The target is a DUF1844 domain-containing protein from a Vulcanimicrobiota bacterium, possibly just one domain of it: MPTVDRMLLEIITTLMLSAHAYLGESPERAADPPSAEIAIDVASVAFERVKERLSSDERLALVQMLTDIRLLYVRKRDA

The starting binder is an antibody Fv, with heavy and light chains each numbered sequentially: VH: QVQLQESGPGLVKPSETLSLTCSISGVSINSQIWSWIRQSPGKGLEWIGYIYGPGVINYNPSLKSRLTISVDTSKNQFSLKITSVTAADTAVYYCASQRVVLFSGADYWGQGTPVTVSS VL: EIVLTQSPATLSVSPGGRASLSCRASQSVYSLFSWYQQKPGQAPRLVIYGASNLATDISPRFSGSRSGTDFNLTISRMQSGDFAVYFCQQNRNFRITFGQGTKLEIK

The site is mostly helical. One stretch of the target presents Thr13, Met16, Leu17 and His20, and leads into a loop carrying Pro27, Glu28 and Arg29. Another, from Asp57 to Asp68, mixes acidic side chains with nonpolar ones such as Ala61 and Met65. At the start, heavy CDR-H2 covers target Leu17 and the loop, CDR-H3 reaches both helical stretches, and the light chain lies mainly along the second.

All structures and binding outcomes here are computational predictions, and none has been measured. Each design is built on and compared with the template, meaning the best design so far.

## Design 1

Q: What happens with heavy V100L + light Y30V + light F94K?

A: The modelled interface deteriorates sharply, and no reliable binding arrangement emerges. In the template, heavy Val100 touches target Thr13, light Tyr30 covers target Leu60, Ala61 and Gln64, and light Phe94 sits among target Thr13, Met16, Leu17, His20 and Met65. Putting a charged lysine into that largely nonpolar patch is plausibly costly, though the other substitutions may share the blame.

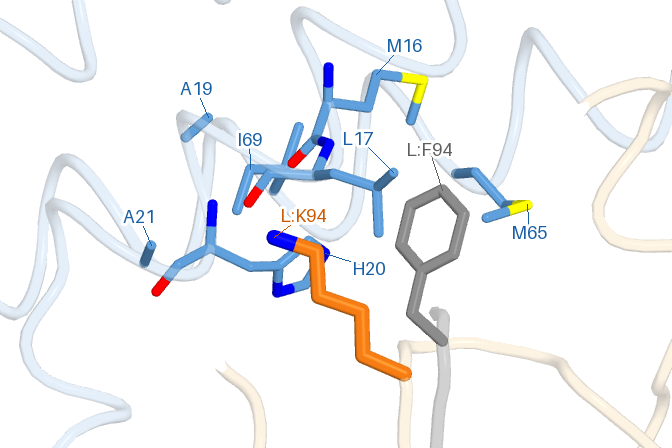
Light F94K is laid onto the earlier pose near target Met16, Leu17, His20 and Met65, with the old side chain gray, the new one orange and target residues blue. Throughout, dashed lines are the polar contacts of just the one model drawn; the description keeps to bonds found in a majority of the models.

## Design 2

Q: How does heavy G55D + light S31G + light A51V fare?

A: The modelled interface improves, and this becomes the template. Heavy Gly55 offered only a backbone hydrogen bond to target Arg29. Aspartate forms a salt bridge with that arginine, rests against target Glu28 and bonds through the backbone to Ser26. Nearby, heavy Ile57 also engages the loop, and heavy Val56 trades target Ser18 for Ala21.

Light position 31 gives up its hydrogen bond to target Asp57, which the new light Val51 only grazes. A better grip on the loop is a reasonable explanation, but the substitutions are not tested separately.

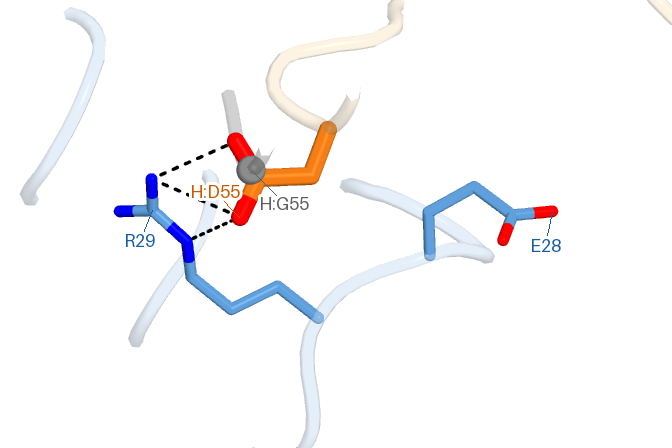
Heavy G55D is shown with target Glu28 and Arg29.

## Design 3

Q: Does heavy Y52F, which removes a hydroxyl, make a difference?

A: The modelled interface is essentially unchanged, so the template stays. Heavy Tyr52 only brushes target Thr14 and Leu17, while phenylalanine settles against Thr14. The hydroxyl appears dispensable, and the closer contact brings no evident benefit.

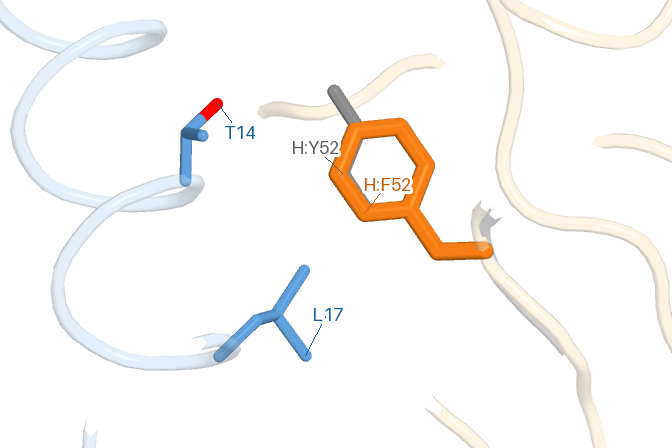
Heavy Y52F is shown beside target Thr14 and Leu17.

## Design 4

Q: What does light N53S do?

A: It leaves the modelled interface about where it was, and is not kept. Neither asparagine nor serine at this CDR-L2 position makes a lasting target contact in this template, so exchanging these small polar side chains has little to disturb.

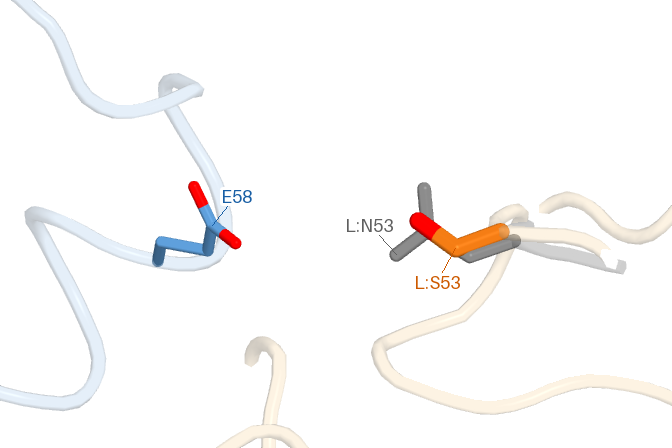
Light N53S is shown with target Glu58.

## Design 5

Q: What follows from light G31F + N93S + F94W?

A: A large deterioration of the modelled interface follows, and the template stands. Light Phe31 gains contact with target Asp57, and light Ser93 keeps the hydrogen bond to target Asp68, though with less packing than asparagine. Light Trp94 still meets target Leu17 and His20 but loses Met16 and Met65. Heavy Leu102, heavy Phe103 and light Leu32 also shed contacts. The added bulk may keep the surfaces from fitting closely, but no single substitution is isolated.

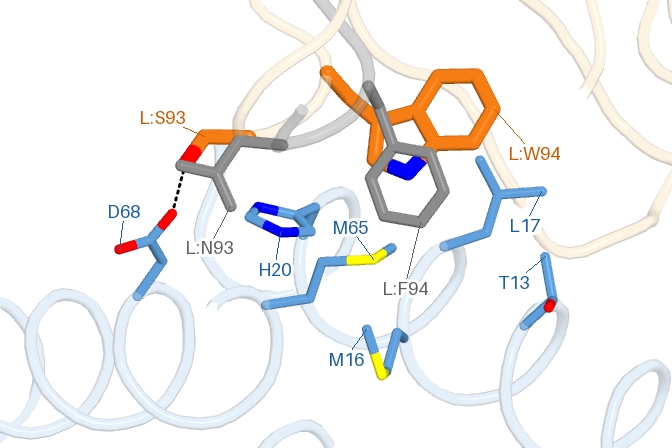
Light F94W and N93S are shown with target Met16, Leu17, His20, Met65 and Asp68.

## Design 6

Q: Where does heavy I33V + heavy L102N + light L32Y lead?

A: The modelled interface deteriorates severely, with no dependable placement on the target. All three original side chains make nonpolar contacts: heavy Ile33 with target Leu17, heavy Leu102 with target Thr13, Leu62 and Met65, and light Leu32 with target Ala61 and Met65. Making one smaller, one polar and one bulkier probably upsets this central packing. The design is set aside.

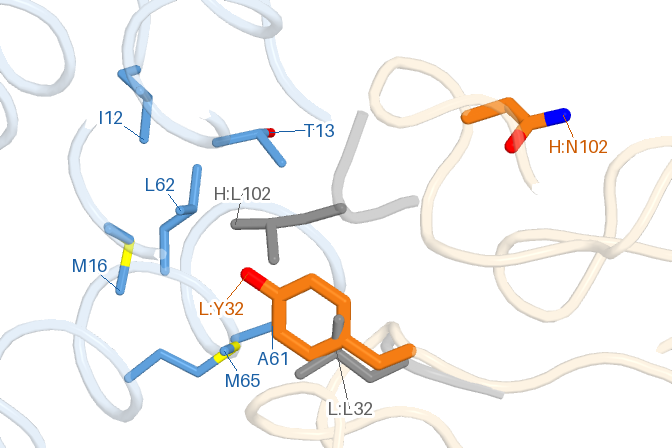
Heavy L102N and light L32Y are laid onto the earlier pose near target Thr13, Ala61, Leu62 and Met65.

## Design 7

Q: What is the effect of heavy R99P?

A: The modelled interface improves, and the proline enters the template. Neither residue steadily touches the target, so contacts do not explain the gain. Proline restricts the backbone and might hold the neighbouring CDR-H3 residues in a useful shape, but that is conjecture.

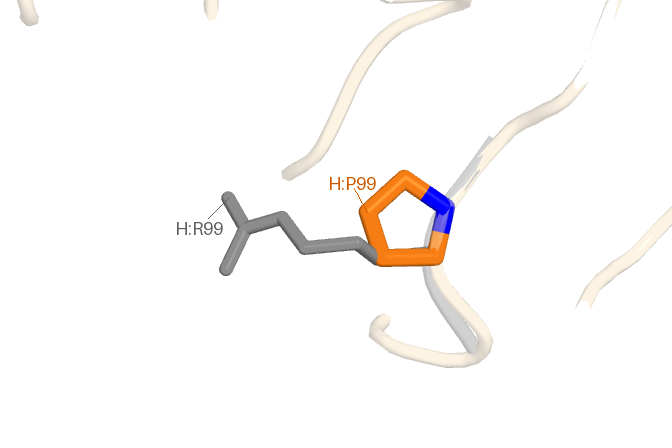
Heavy R99P is shown, with no target residue close enough to draw.

## Design 8

Q: How does the binder respond to heavy V101A?

A: Its modelled interface deteriorates, so valine stays. Heavy Val101 lies against target Leu9 and Glu10, whereas alanine merely skims Thr13. A backbone hydrogen bond between light Gly31 and target Asp57 also disappears. The likely lesson is that a lone methyl group cannot reach the surface that the branched side chain covers.

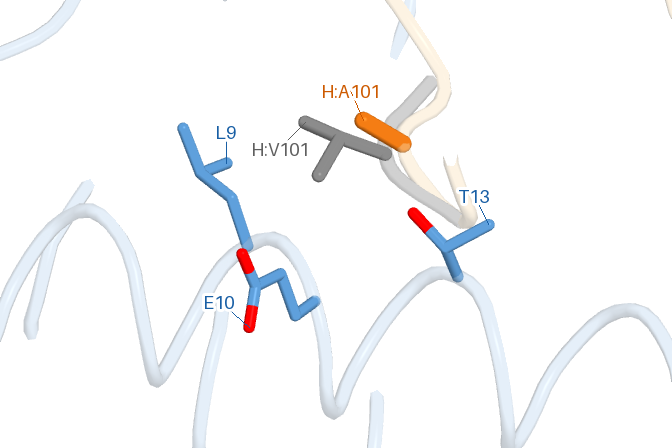
Heavy V101A is shown with target Leu9, Glu10 and Thr13.

## Design 9

Q: What comes of heavy Y52R + L102Y + F103Y?

A: The modelled interface improves, and all three substitutions are carried forward. Heavy position 52 loses target Leu17, with arginine only grazing Thr14. Heavy Tyr102 keeps the backbone hydrogen bond to target Thr13 and the packing against Thr13 and Met65, but loses Leu62. Heavy Tyr103 retains just target Glu58, where phenylalanine also met Leu9, Ala61 and Leu62.

The gains lie elsewhere. Heavy Val101 reaches target Arg6 in place of Glu10, light Val51 closes on target Asp57, and light Asn53 hydrogen-bonds to target Glu58. Meanwhile, light Asn93 loses its bond to target Asp68 and light Phe94 leaves target Met65. A small resettling may be responsible, but these mixed changes give no clear explanation.

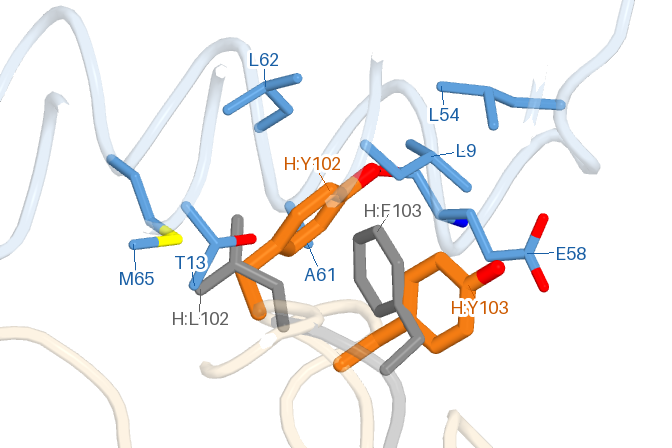
Heavy L102Y and F103Y are shown with target Leu9, Thr13, Glu58, Ala61, Leu62 and Met65.

## Design 10

Q: What does heavy Q32A + R52F + V101A bring?

A: It brings a steep deterioration in the modelled interface and is dropped. Heavy position 32 has no stable target contact either way, and heavy Phe52 gains packing against target Thr14 and Leu17. Heavy Ala101, however, loses target Arg6 and Leu9, and light Val51 and Asn53 let go of target Asp57 and Glu58. Design 8 makes the alanine the leading suspect.

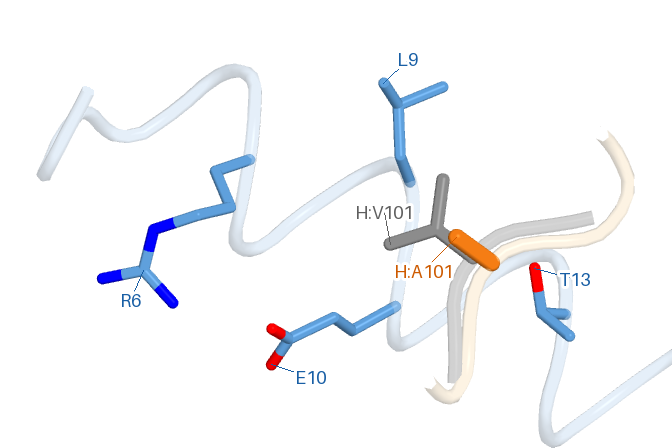
Heavy V101A is shown with target Arg6, Leu9, Glu10 and Thr13.

## Design 11

Q: What about heavy R52F alone?

A: The modelled interface holds level, and arginine remains. Phenylalanine lies against target Thr14 and Leu17, where arginine only brushed Thr14, and light Tyr30 gains a hydrogen bond to target Gln64. Additional contacts evidently need not improve a design. This substitution by itself does not account for the loss in design 10.

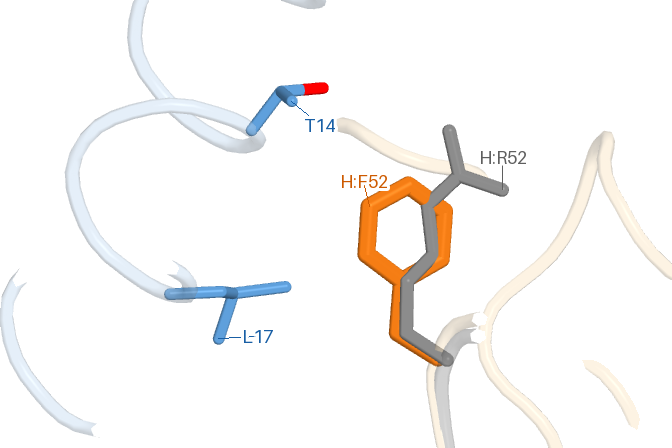
Heavy R52F is shown beside target Thr14 and Leu17.

## Design 12

Q: How does heavy R52F + heavy V101A + light N53S compare?

A: The modelled interface deteriorates markedly, leaving the template in place. Heavy Phe52 touches target Leu17, but heavy Ala101 again gives up target Arg6 and Leu9. Light Ser53 also lacks asparagine's hydrogen bond to target Glu58. That bond was absent in design 4, so the earlier tolerance of serine need not apply here.

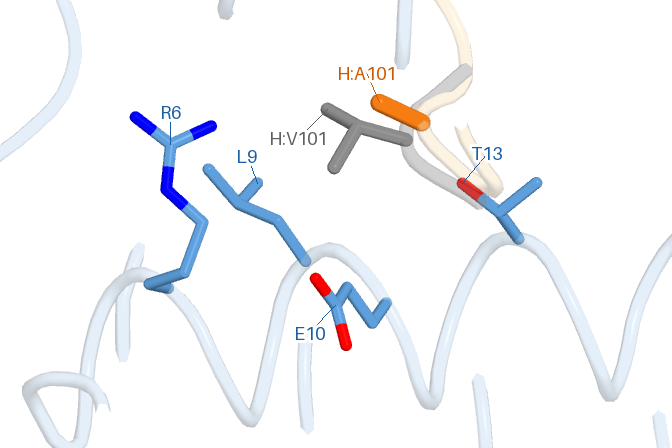
Heavy V101A is shown near target Arg6, Leu9, Glu10 and Thr13.

## Design 13

Q: What results from heavy P54N + heavy V101D + light N93K?

A: The modelled interface deteriorates greatly, and the binder shifts position. None of the new residues holds a target contact, so none is kept. Heavy Pro54 and light Asn93 had only glancing contacts, with target Glu28 and Asp68 respectively, but heavy Val101 covered target Arg6 and Leu9. Aspartate makes no salt bridge to Arg6 and probably suits the leucine poorly. Heavy Ile33 also leaves target Leu17, and heavy Asp55 loses part of its hold on the loop.

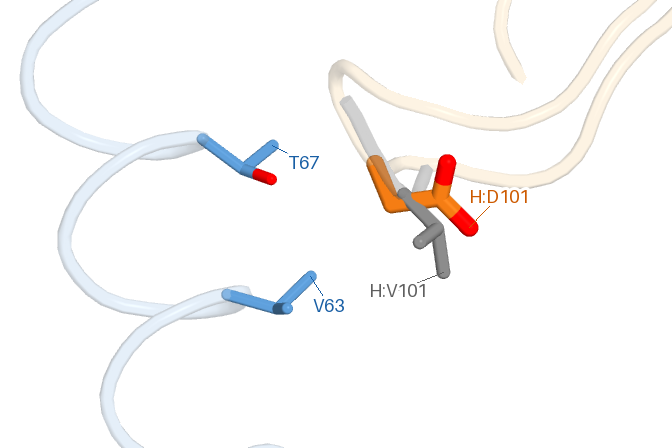
Heavy V101D is shown near target Val63 and Thr67, with the old binder laid onto the new pose.

## Design 14

Q: What happens with heavy Y50W + R52G + Y103S?

A: The modelled interface deteriorates drastically, and no trustworthy complex is predicted. Tryptophan enlarges heavy Tyr50 where it meets target Leu17, glycine removes a side chain that grazed target Thr14, and serine takes away the ring lying against target Glu58. Crowding in one place and gaps in others could explain the loss. The template is retained.

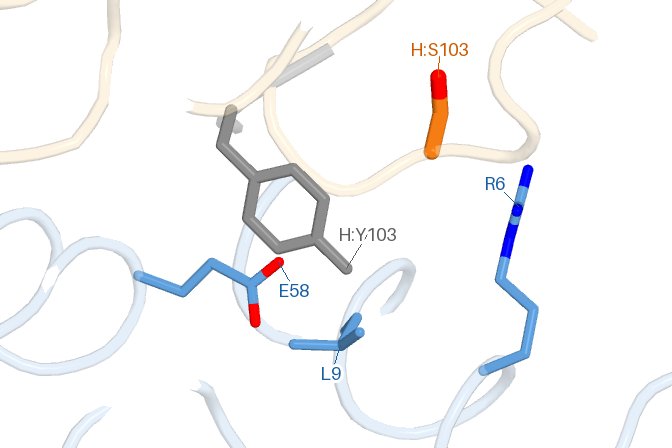
Heavy Y103S is laid onto the earlier pose near target Arg6, Leu9 and Glu58.

## Design 15

Q: How does heavy Y59I + light L32E + light F94L turn out?

A: Here too the modelled interface deteriorates sharply, without a credible docked arrangement, and the template stays. The design removes the heavy Tyr59 ring from target Pro27 and the light Phe94 ring from target Leu17, His20 and Ile69. It also puts a negative charge where light Leu32 meets nonpolar target Ala61, on an already acidic stretch. Any of these could contribute.

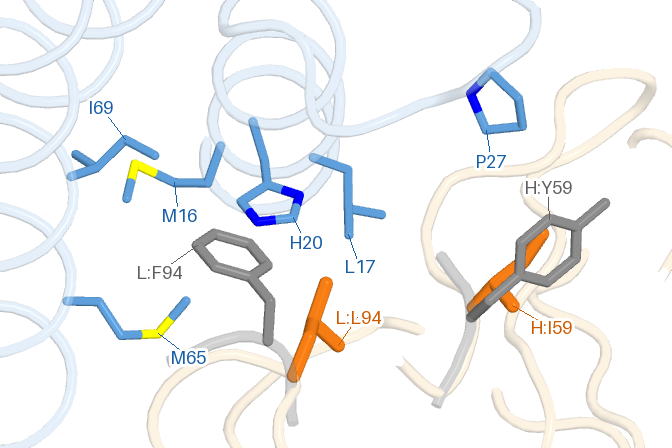
Light F94L and heavy Y59I are laid onto the earlier pose near target Leu17, His20, Pro27 and Ile69.

## Design 16

Q: What does light Y30L do by itself?

A: The modelled interface deteriorates substantially, so tyrosine stays. Light Tyr30 spans target Leu60 and Gln64, while leucine reaches only Gln64. The hydrogen bond from light Asn53 to target Glu58 vanishes, as does the salt bridge from light Arg66 to target Asp57. The broad ring seems to seat the light chain so that its neighbours can reach their partners, which also fits design 1.

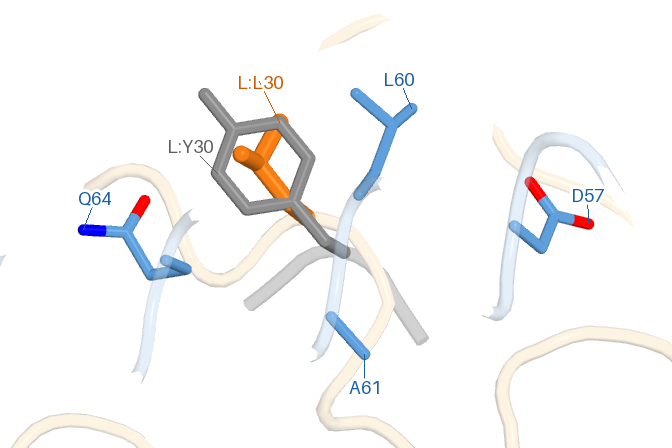
Light Y30L is shown with target Asp57, Leu60, Ala61 and Gln64.

## Design 17

Q: What is the effect of heavy V101A alone on the current template?

A: The modelled interface deteriorates by a wide margin, and valine is kept. Alanine loses target Arg6 and Leu9 and only skims Thr13, while heavy Asp55 and Val56 lose contacts in and beside the target loop. New hydrogen bonds from light Tyr30 to target Gln64 and light Asn93 to target Asp68 do not compensate. This substitution alone could therefore account for designs 10 and 12.

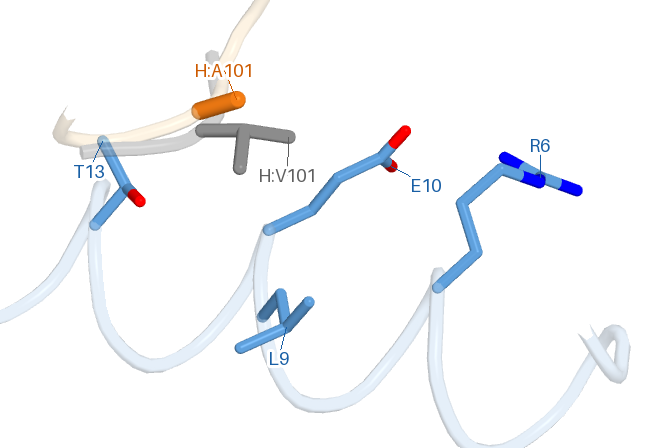
Heavy V101A is shown alongside target Arg6, Leu9, Glu10 and Thr13.

## The resulting binder

The best overall is design 9, whose modelled interface is confidently predicted and greatly improved over the start. It carries heavy Y52R + G55D + R99P + L102Y + F103Y and light S31G + A51V.

Its sequence is: VH: QVQLQESGPGLVKPSETLSLTCSISGVSINSQIWSWIRQSPGKGLEWIGYIRGPDVINYNPSLKSRLTISVDTSKNQFSLKITSVTAADTAVYYCASQPVVYYSGADYWGQGTPVTVSS VL: EIVLTQSPATLSVSPGGRASLSCRASQSVYGLFSWYQQKPGQAPRLVIYGVSNLATDISPRFSGSRSGTDFNLTISRMQSGDFAVYFCQQNRNFRITFGQGTKLEIK

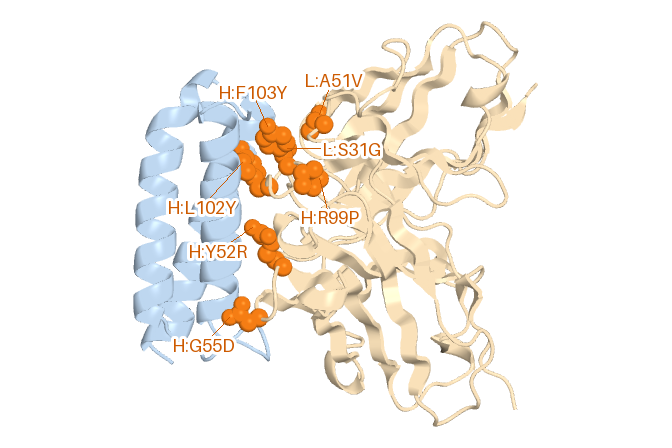
The whole final complex is shown with the target pale blue, the binder pale orange and side chains that differ from the start as orange spheres.

## What this target wants

The predictions most clearly favor a branched nonpolar valine at heavy 101, against target Arg6 and Leu9, and a broad tyrosine ring at light 30, across target Leu60 and Gln64. Shrinking either one alone harms the modelled interface.

Evidence from combined substitutions favors keeping heavy Ile33, heavy Tyr50 and light Phe94 around target Leu17, light Leu32 against target Ala61, and large side chains at heavy 102 and 103, with tyrosines in the best design. Around that core sit complementary charges: heavy Asp55 for target Arg29, and light Arg66 and Arg92 for target Asp57 and Asp68. Proline is favored at heavy 99 without touching the target, while heavy 52 accepts tyrosine, phenylalanine or arginine.

The predictions argue against trimming the side chains that span the helices and, less directly, against placing charge or extra bulk at light 32 and 94, where the original nonpolar residues appear to fit well.